The binder covers a patch of aromatic side chains, mixed with acidic ones, on a nuclear transport factor 2 family protein from Actinomycetota. It is a 74-residue minibinder with three helices and a short C-terminal tail.

Target sequence: MDRSTVEAWVGEYERAWRAPGTDKLGDLFAPGIGYQVSPWAEPLTGLPALAKFWETGRDSPDESFTIEPEVVAVDGLTAVVRAEVEYPDQPARWRDLWVLRFDDDGRCTWFEEWPFTPGQPDGQDRSTAALSASGESPQP

Starting binder: MSREERKRERLKRKYRRKMRALAEIMPGQFDPGPDDTNPARRRFRAALEEFRRAVERGDVEEMRRILRQFFRPR

Backbone model:
């Protein structure tokens, strides 16, 4: 994979995120996709599980968001992407790191998401791990 | 039943259905063994307890907040 191919894939990921339904997922992800939604989470396995996750995640058809992705690195079939995501009406702000692996056909076989929000404890906050430690913000 | 009460009951049903769907997707998250040390499964179990309490109170805004905490909208 080269950088421009990964950038195009990320663009299609955003379009799938914005579009209703799950019809685009088979174009982005391999049938045996492993999709990890946060650190230590058990990965979702396969397109049926991923599709159900996407549909379950939709809250309101009218809720707007912005995403600003940056492909940080590409090495063979592995890519790292940084993303800034905002939901202006919440409000909510997210910073993500994605570790992606692809097959030779350009479909994602592994999607590893490291999402953080400003109010979430991180690896430097050892005192609050038991109470507020979660893979997502209080208001995603 | 008033219009506001009907809306609240509809939202309670919607959010409960969403939480059940999440449990079906990640069955290990809802049934860890007694010695499970996985931080994500422990956090998810705590969130389910908070969610159950919110259901008992009829607090649909708290139910929504807990869901969005685990489940960034797509």
């Amino acid at each position: 994979m080269d950088r421009s191919t990964v950038e195009a894939w990320v663009g299609e990921y955003e379009r799938a995120w914005r579009a209703p339904g799950t019809d685009k997922l088979g174009d982005l992800f391999a049938p045996g996709i492993g999709y990890q939604v946060s650190p230590w989470a058990e990965p979702l396995t396969g397109l049926p599980a991923l599709a159900k996750f996407w549909e379950t995640g939709r809250d309101s058809p009218d809720e707007s968001f912005t995403i600003e992705p940056e492909v940080v690195a590409v090495d063979g079939l592995t890519a790292v992407v940084r993303a800034e995501v905002e939901y202006p009406d919440q409000p909510a702000r997210w910073r993500d790191l994605w570790v992606l692996r692809f097959d030779d056909d350009g479909r994602c076989t592994w999607f590893e998401e490291w999402p953080f929000t400003p109010g979430q404890p991180d690896g430097q906050d050892r005192s609050t791990a038991a109470l507020s430690a979660s893979g997502e913000s209080p208001q995603p | 039943m008033s219009r506001e009460e009907r809306k609240r009951e509809r939202l309670k049903r919607k959010y409960r259905r969403k939480m059940r769907a999440l449990a079906e997707i990640m069955p290990g998250q809802f049934d860890p063994g007694p010695d499970d040390t996985n931080p994500a499964r422990r956090r998810f179990r705590a969130a389910l307890e908070e969610f159950r309490r919110a259901v008992e109170r009829g607090d649909v805004e708290e139910m929504r907040r807990i869901l969005r905490q685990f489940f960034r909208p797509r």

Every structure here, and every gain, loss or tie, is a computational estimate rather than a measurement. Each round makes changes to the incumbent, the best design so far. Residues belong to the binder unless marked as the target's.

Problem: What does R43→T + R64→N do to the starting design?

Solution: The modelled interface deteriorates, and the variant cannot be placed reliably. R43 only grazes target P39, but R64 forms a salt bridge with target D59, so losing that charge is a plausible cause.

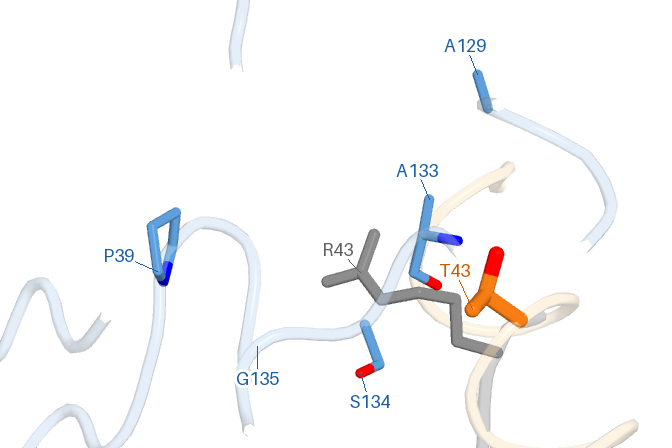
R43→T near target P39 and A133, with the old side chain gray, the new one orange and target residues blue. The close-ups each come from a single predicted structure, whose polar contacts are dashed; a bond that most other predictions lack is treated as absent in the text.

Problem: How does R68→V + R74→L fare?

Solution: The modelled interface worsens, with no dependable pose. R68 pairs with target D59 and E63, while R74 lies against target W17 and W54 and pairs with target E113. Valine and leucine cannot supply those salt bridges.

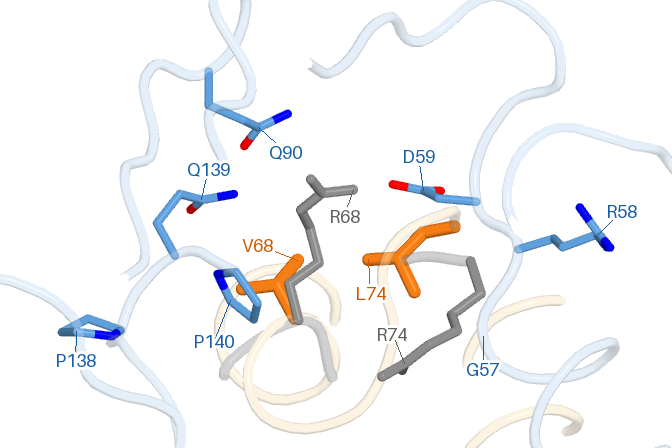
R68→V + R74→L near target G57, R58, D59 and Q90.

Problem: What about two aromatics in helix 2, R41→Y + R43→F?

Solution: The modelled interface deteriorates sharply, leaving the binder's placement uncertain. The arginines merely brush target E42 and P39, so their contacts do not explain the drop.

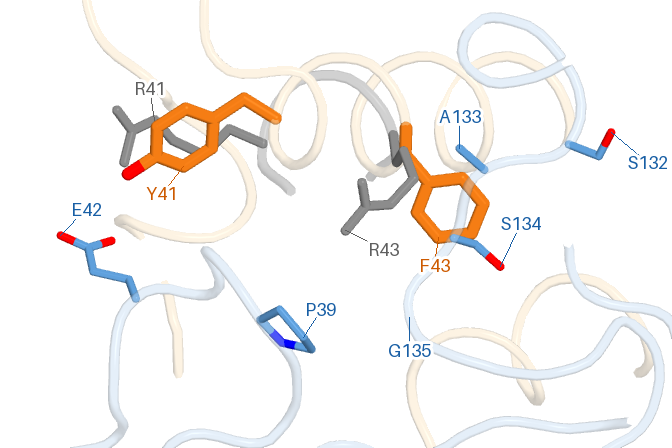
R41→Y + R43→F near target P39 and E42.

Problem: Where does K18→T + R72→M lead?

Solution: To a poorer modelled interface and no trustworthy pose. K18, in helix 1, hydrogen-bonds to the backbone of target T56 and R58, which threonine may be too short to reach. In the tail, methionine also lacks the charge that pairs R72 with target D96 and E113.

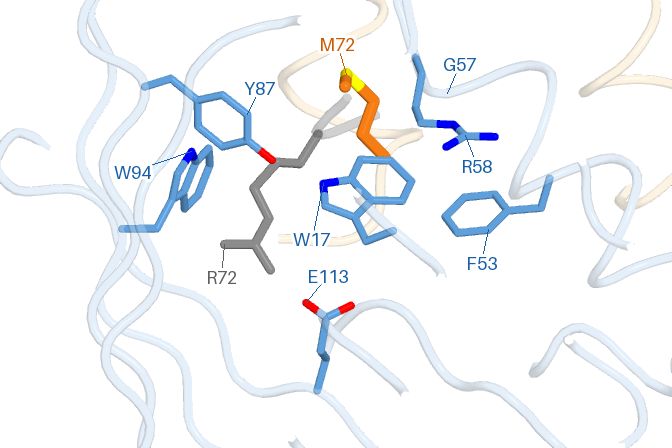
R72→M near target Y87, W94 and E113.

Problem: What comes of M26→F + F70→E?

Solution: The modelled interface improves, and this variant becomes the incumbent. In the loop after helix 1, M26 rests only on target L44, whereas F26 also reaches target V37 and F53. The ring probably covers this hydrophobic patch better. Position 70 has no lasting target contact either way, though it may still contribute.

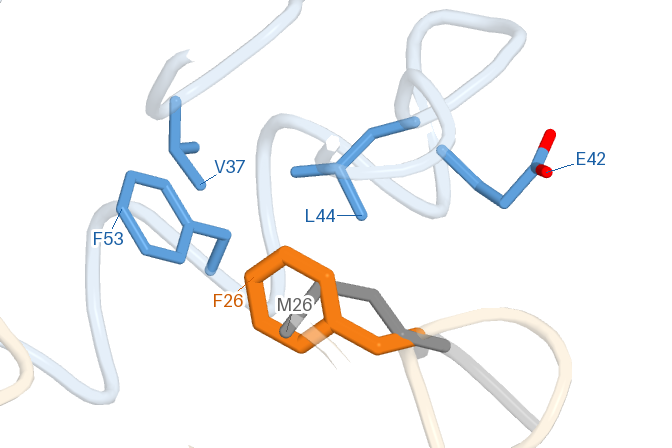
M26→F near target V37, L44 and F53.

Problem: How does R43→K + R74→M compare?

Solution: The modelled interface deteriorates. Position 43 skims target Q120 before and after. M74 keeps none of arginine's tryptophan packing or its links to target Y35 and E113, offering only a backbone hydrogen bond to target Y13. That looks like the costlier change.

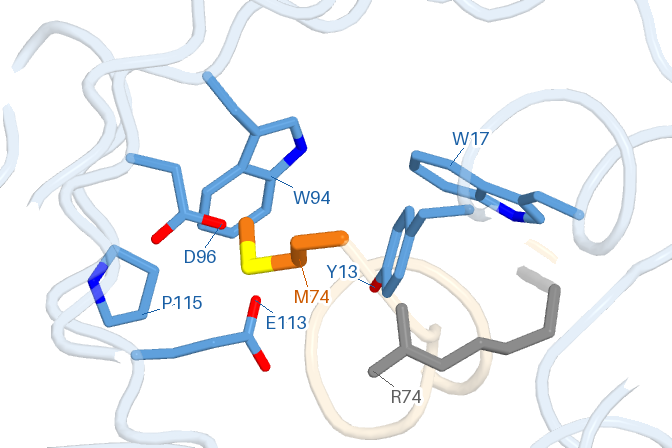
R74→M near target Y13, W17 and E113.

Problem: What happens with F26→E + R72→G?

Solution: The modelled interface is far worse, and no clear pose emerges. Glutamate puts a charge where F26 meets hydrophobic target residues, a likely mismatch. Glycine removes the R72 side chain too, so the effects cannot be separated.

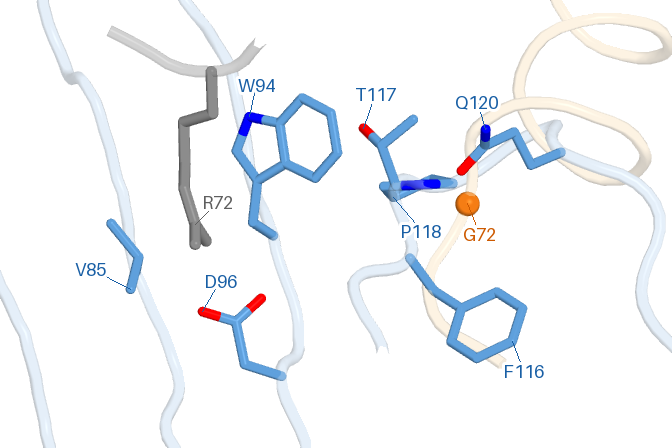
R72→G near target V85, W94 and D96.

Problem: And E24→D + R72→M?

Solution: The modelled interface deteriorates. The shorter D24 loses helix 1's salt bridge to target K52, while M72 gives up packing against target Y87 and W94 and pairing with target D96 and E113. Neither makes a stable contact in return.

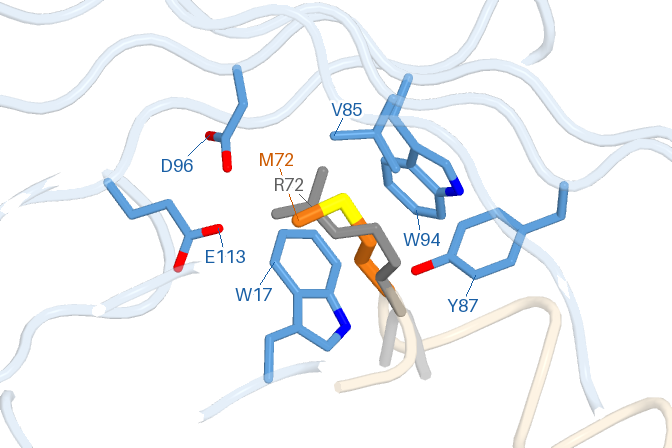
R72→M near target Y87, W94, D96 and E113.

Problem: What is the effect of N38→D + R64→V?

Solution: A large deterioration in the modelled interface, without a reliable structure. Loop residue N38 hydrogen-bonds to the backbone of target W40, and aspartate lacks its donor group. Valine cannot replace R64's salt bridge to target D59. Either could matter.

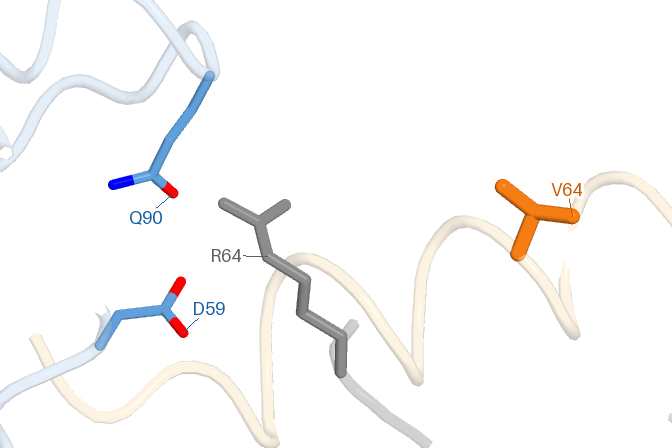
R64→V near target D59 and Q90.

Problem: How does the design respond to R41→L + R74→H?

Solution: Its modelled interface deteriorates steeply, and its position becomes uncertain. In this incumbent, R41 pairs with target E42 and R74 with target E113. Leucine and a mostly neutral histidine are unlikely to maintain those pairs.

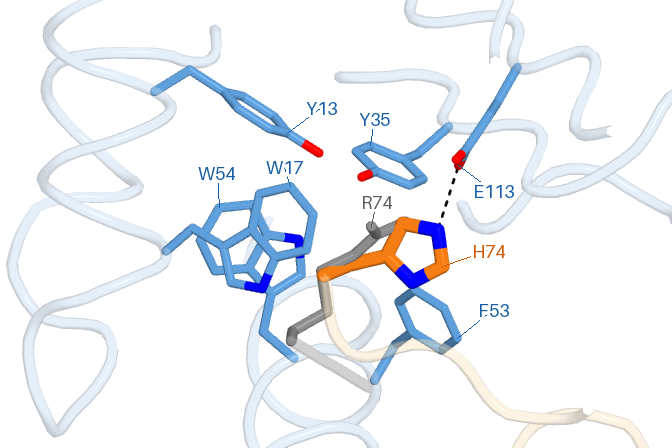
R74→H near target W17, Y35, W54 and E113.

Problem: What does K14→Q + R74→P bring?

Solution: A worse modelled interface. P74 nestles among the target's aromatics, including W17 and W54, but loses arginine's links to target Y35 and E113. Q14 gives up lysine's salt bridge and hydrogen bond with target D59. The extra packing apparently fails to compensate.

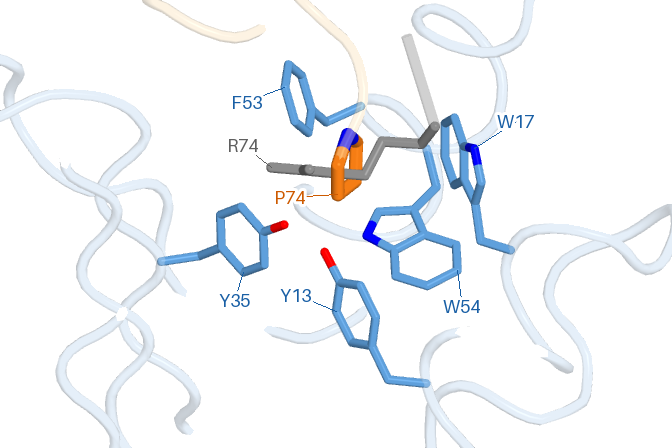
R74→P near target Y13, W17, Y35, F53 and W54.

Problem: What about two threonines, R43→T + Q69→T?

Solution: The modelled interface deteriorates badly. The binder shifts, and R72 leaves target W94, D96 and E113 for target G57 and E63. Both changed positions hardly touch the target, so their contacts do not explain the move.

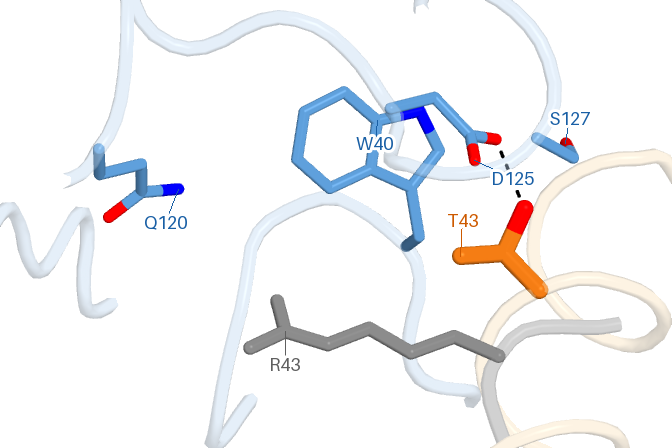
R43→T near target W40 and Q120.

Problem: How does K18→M + F26→Y turn out?

Solution: The modelled interface is much poorer, and the pose moves. M18 loses lysine's hydrogen bonds to the target backbone. Y26 holds target L44 but loses target V37 and F53, perhaps because its hydroxyl suits that hydrophobic patch poorly.

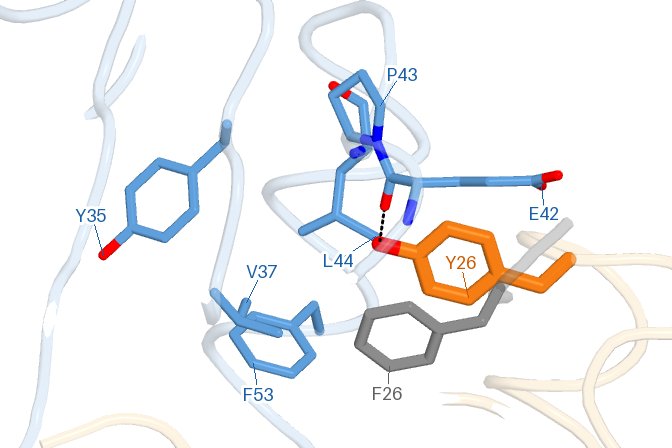
F26→Y near target V37, L44 and F53.

Problem: What if the pairing is F26→Y + R72→G?

Solution: The modelled interface deteriorates. Y26 again keeps only target L44, and G72 just brushes target W94. P73 gains packing on target V85 and W94, but K18 and N38 lose hydrogen bonds to the backbone of target T56 and W40, respectively.

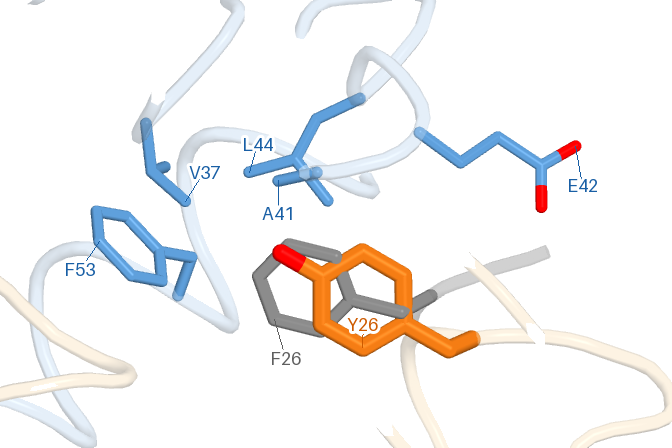
F26→Y near target V37, A41, L44 and F53.

Problem: What follows from P27→K + R74→D?

Solution: The modelled interface suffers a large setback, with no credible pose. Loop residue P27 has only a glancing contact with target E42. Aspartate at 74 is the likelier cause, bringing a short, negative side chain toward aromatic rings and target E113.

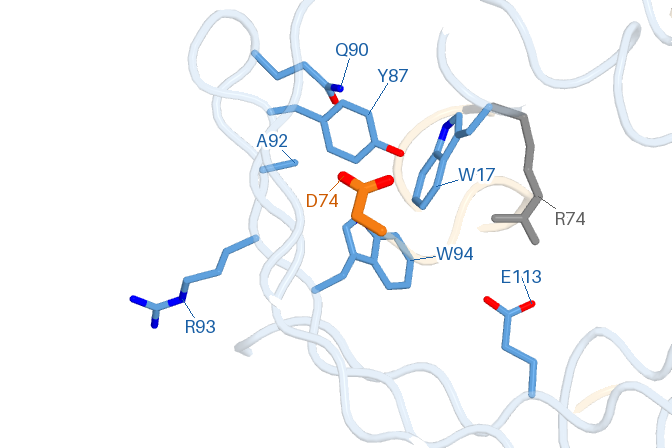
R74→D near target W17, W94 and E113.

Problem: How does R3→P + F71→L play out?

Solution: The modelled interface improves, and both changes are carried forward. In helix 3, the incumbent's F71 only skims target F53, while L71 settles against target F53, T56 and G57, suggesting a better fit. R64 also switches from target D59 to target E63. Position 3 makes no consistent contact, and its share is unknown.

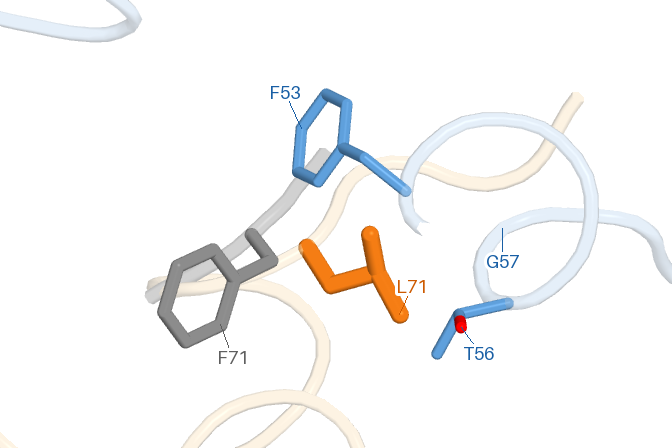
F71→L near target F53, T56 and G57.

Problem: What does R13→A + R41→Y do?

Solution: The modelled interface deteriorates severely, and the pose is unresolved. R13 has no regular target partner, so suspicion falls on R41, which pairs with target E42. Yet Y41 also accompanied a large drop before that salt bridge appeared, so this explanation is incomplete.

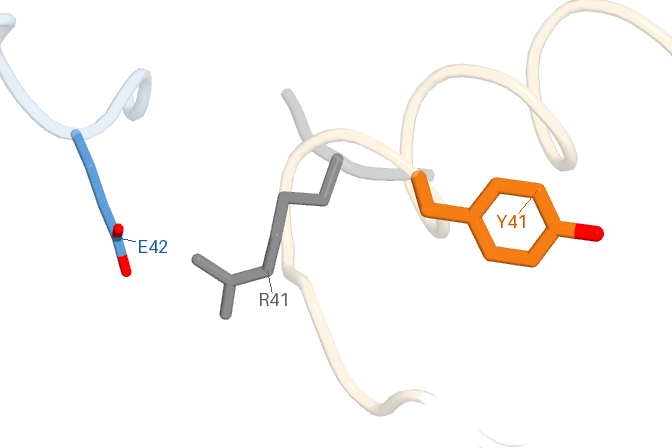
R41→Y near target E42.

Problem: Where does F44→A + R72→G lead?

Solution: The modelled interface improves, giving a new incumbent. The contacts do not readily say why: position 44 has no stable target contact, and G72 sheds arginine's packing and salt bridges. Elsewhere, L22 gains packing on target T56, R64 regains target D59, and R68 hydrogen-bonds to target Y87. Glycine may let the tail resettle, but it also appeared in poorer variants that replaced F26, so any benefit seems to depend on context.

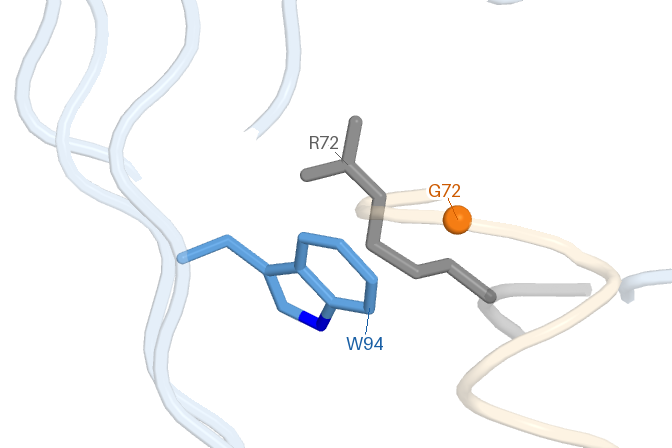
R72→G near target W94.

This incumbent is the overall best, with a modelled interface far better than the starting one and a confidently predicted pose. It carries R3→P + M26→F + F44→A + F70→E + F71→L + R72→G.

Final binder: MSPEERKRERLKRKYRRKMRALAEIFPGQFDPGPDDTNPARRRARAALEEFRRAVERGDVEEMRRILRQELGPR

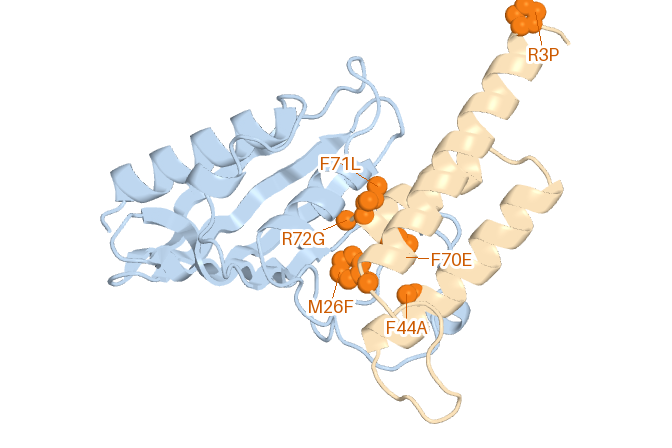
The final complex, with the target pale blue, the binder pale orange and the changed side chains as orange spheres.

Since changes came in pairs, preferences at single positions are inferences. The predictions favor hydrophobic packing across target V37, L44, F53 and T56, supplied by L22, I25, F26 and L71. Around it, they favor long, positive side chains: K14, R64 and R68 facing target D59 and E63, and K18 reaching the target backbone. N38, P39 and A40 hold the edge at target W40.

In the tail, the predictions favor P73 against target W94 and arginine at 74 against target Y13, W17 and W54. Every variant replacing R74 fares worse, although its salt bridge to target E113 is absent from the final model. Position 72 can be glycine in this setting. The changes to avoid are those that add a hydroxyl or negative charge at 26, strip the positive charges around target D59, or replace R41, R43 or R74.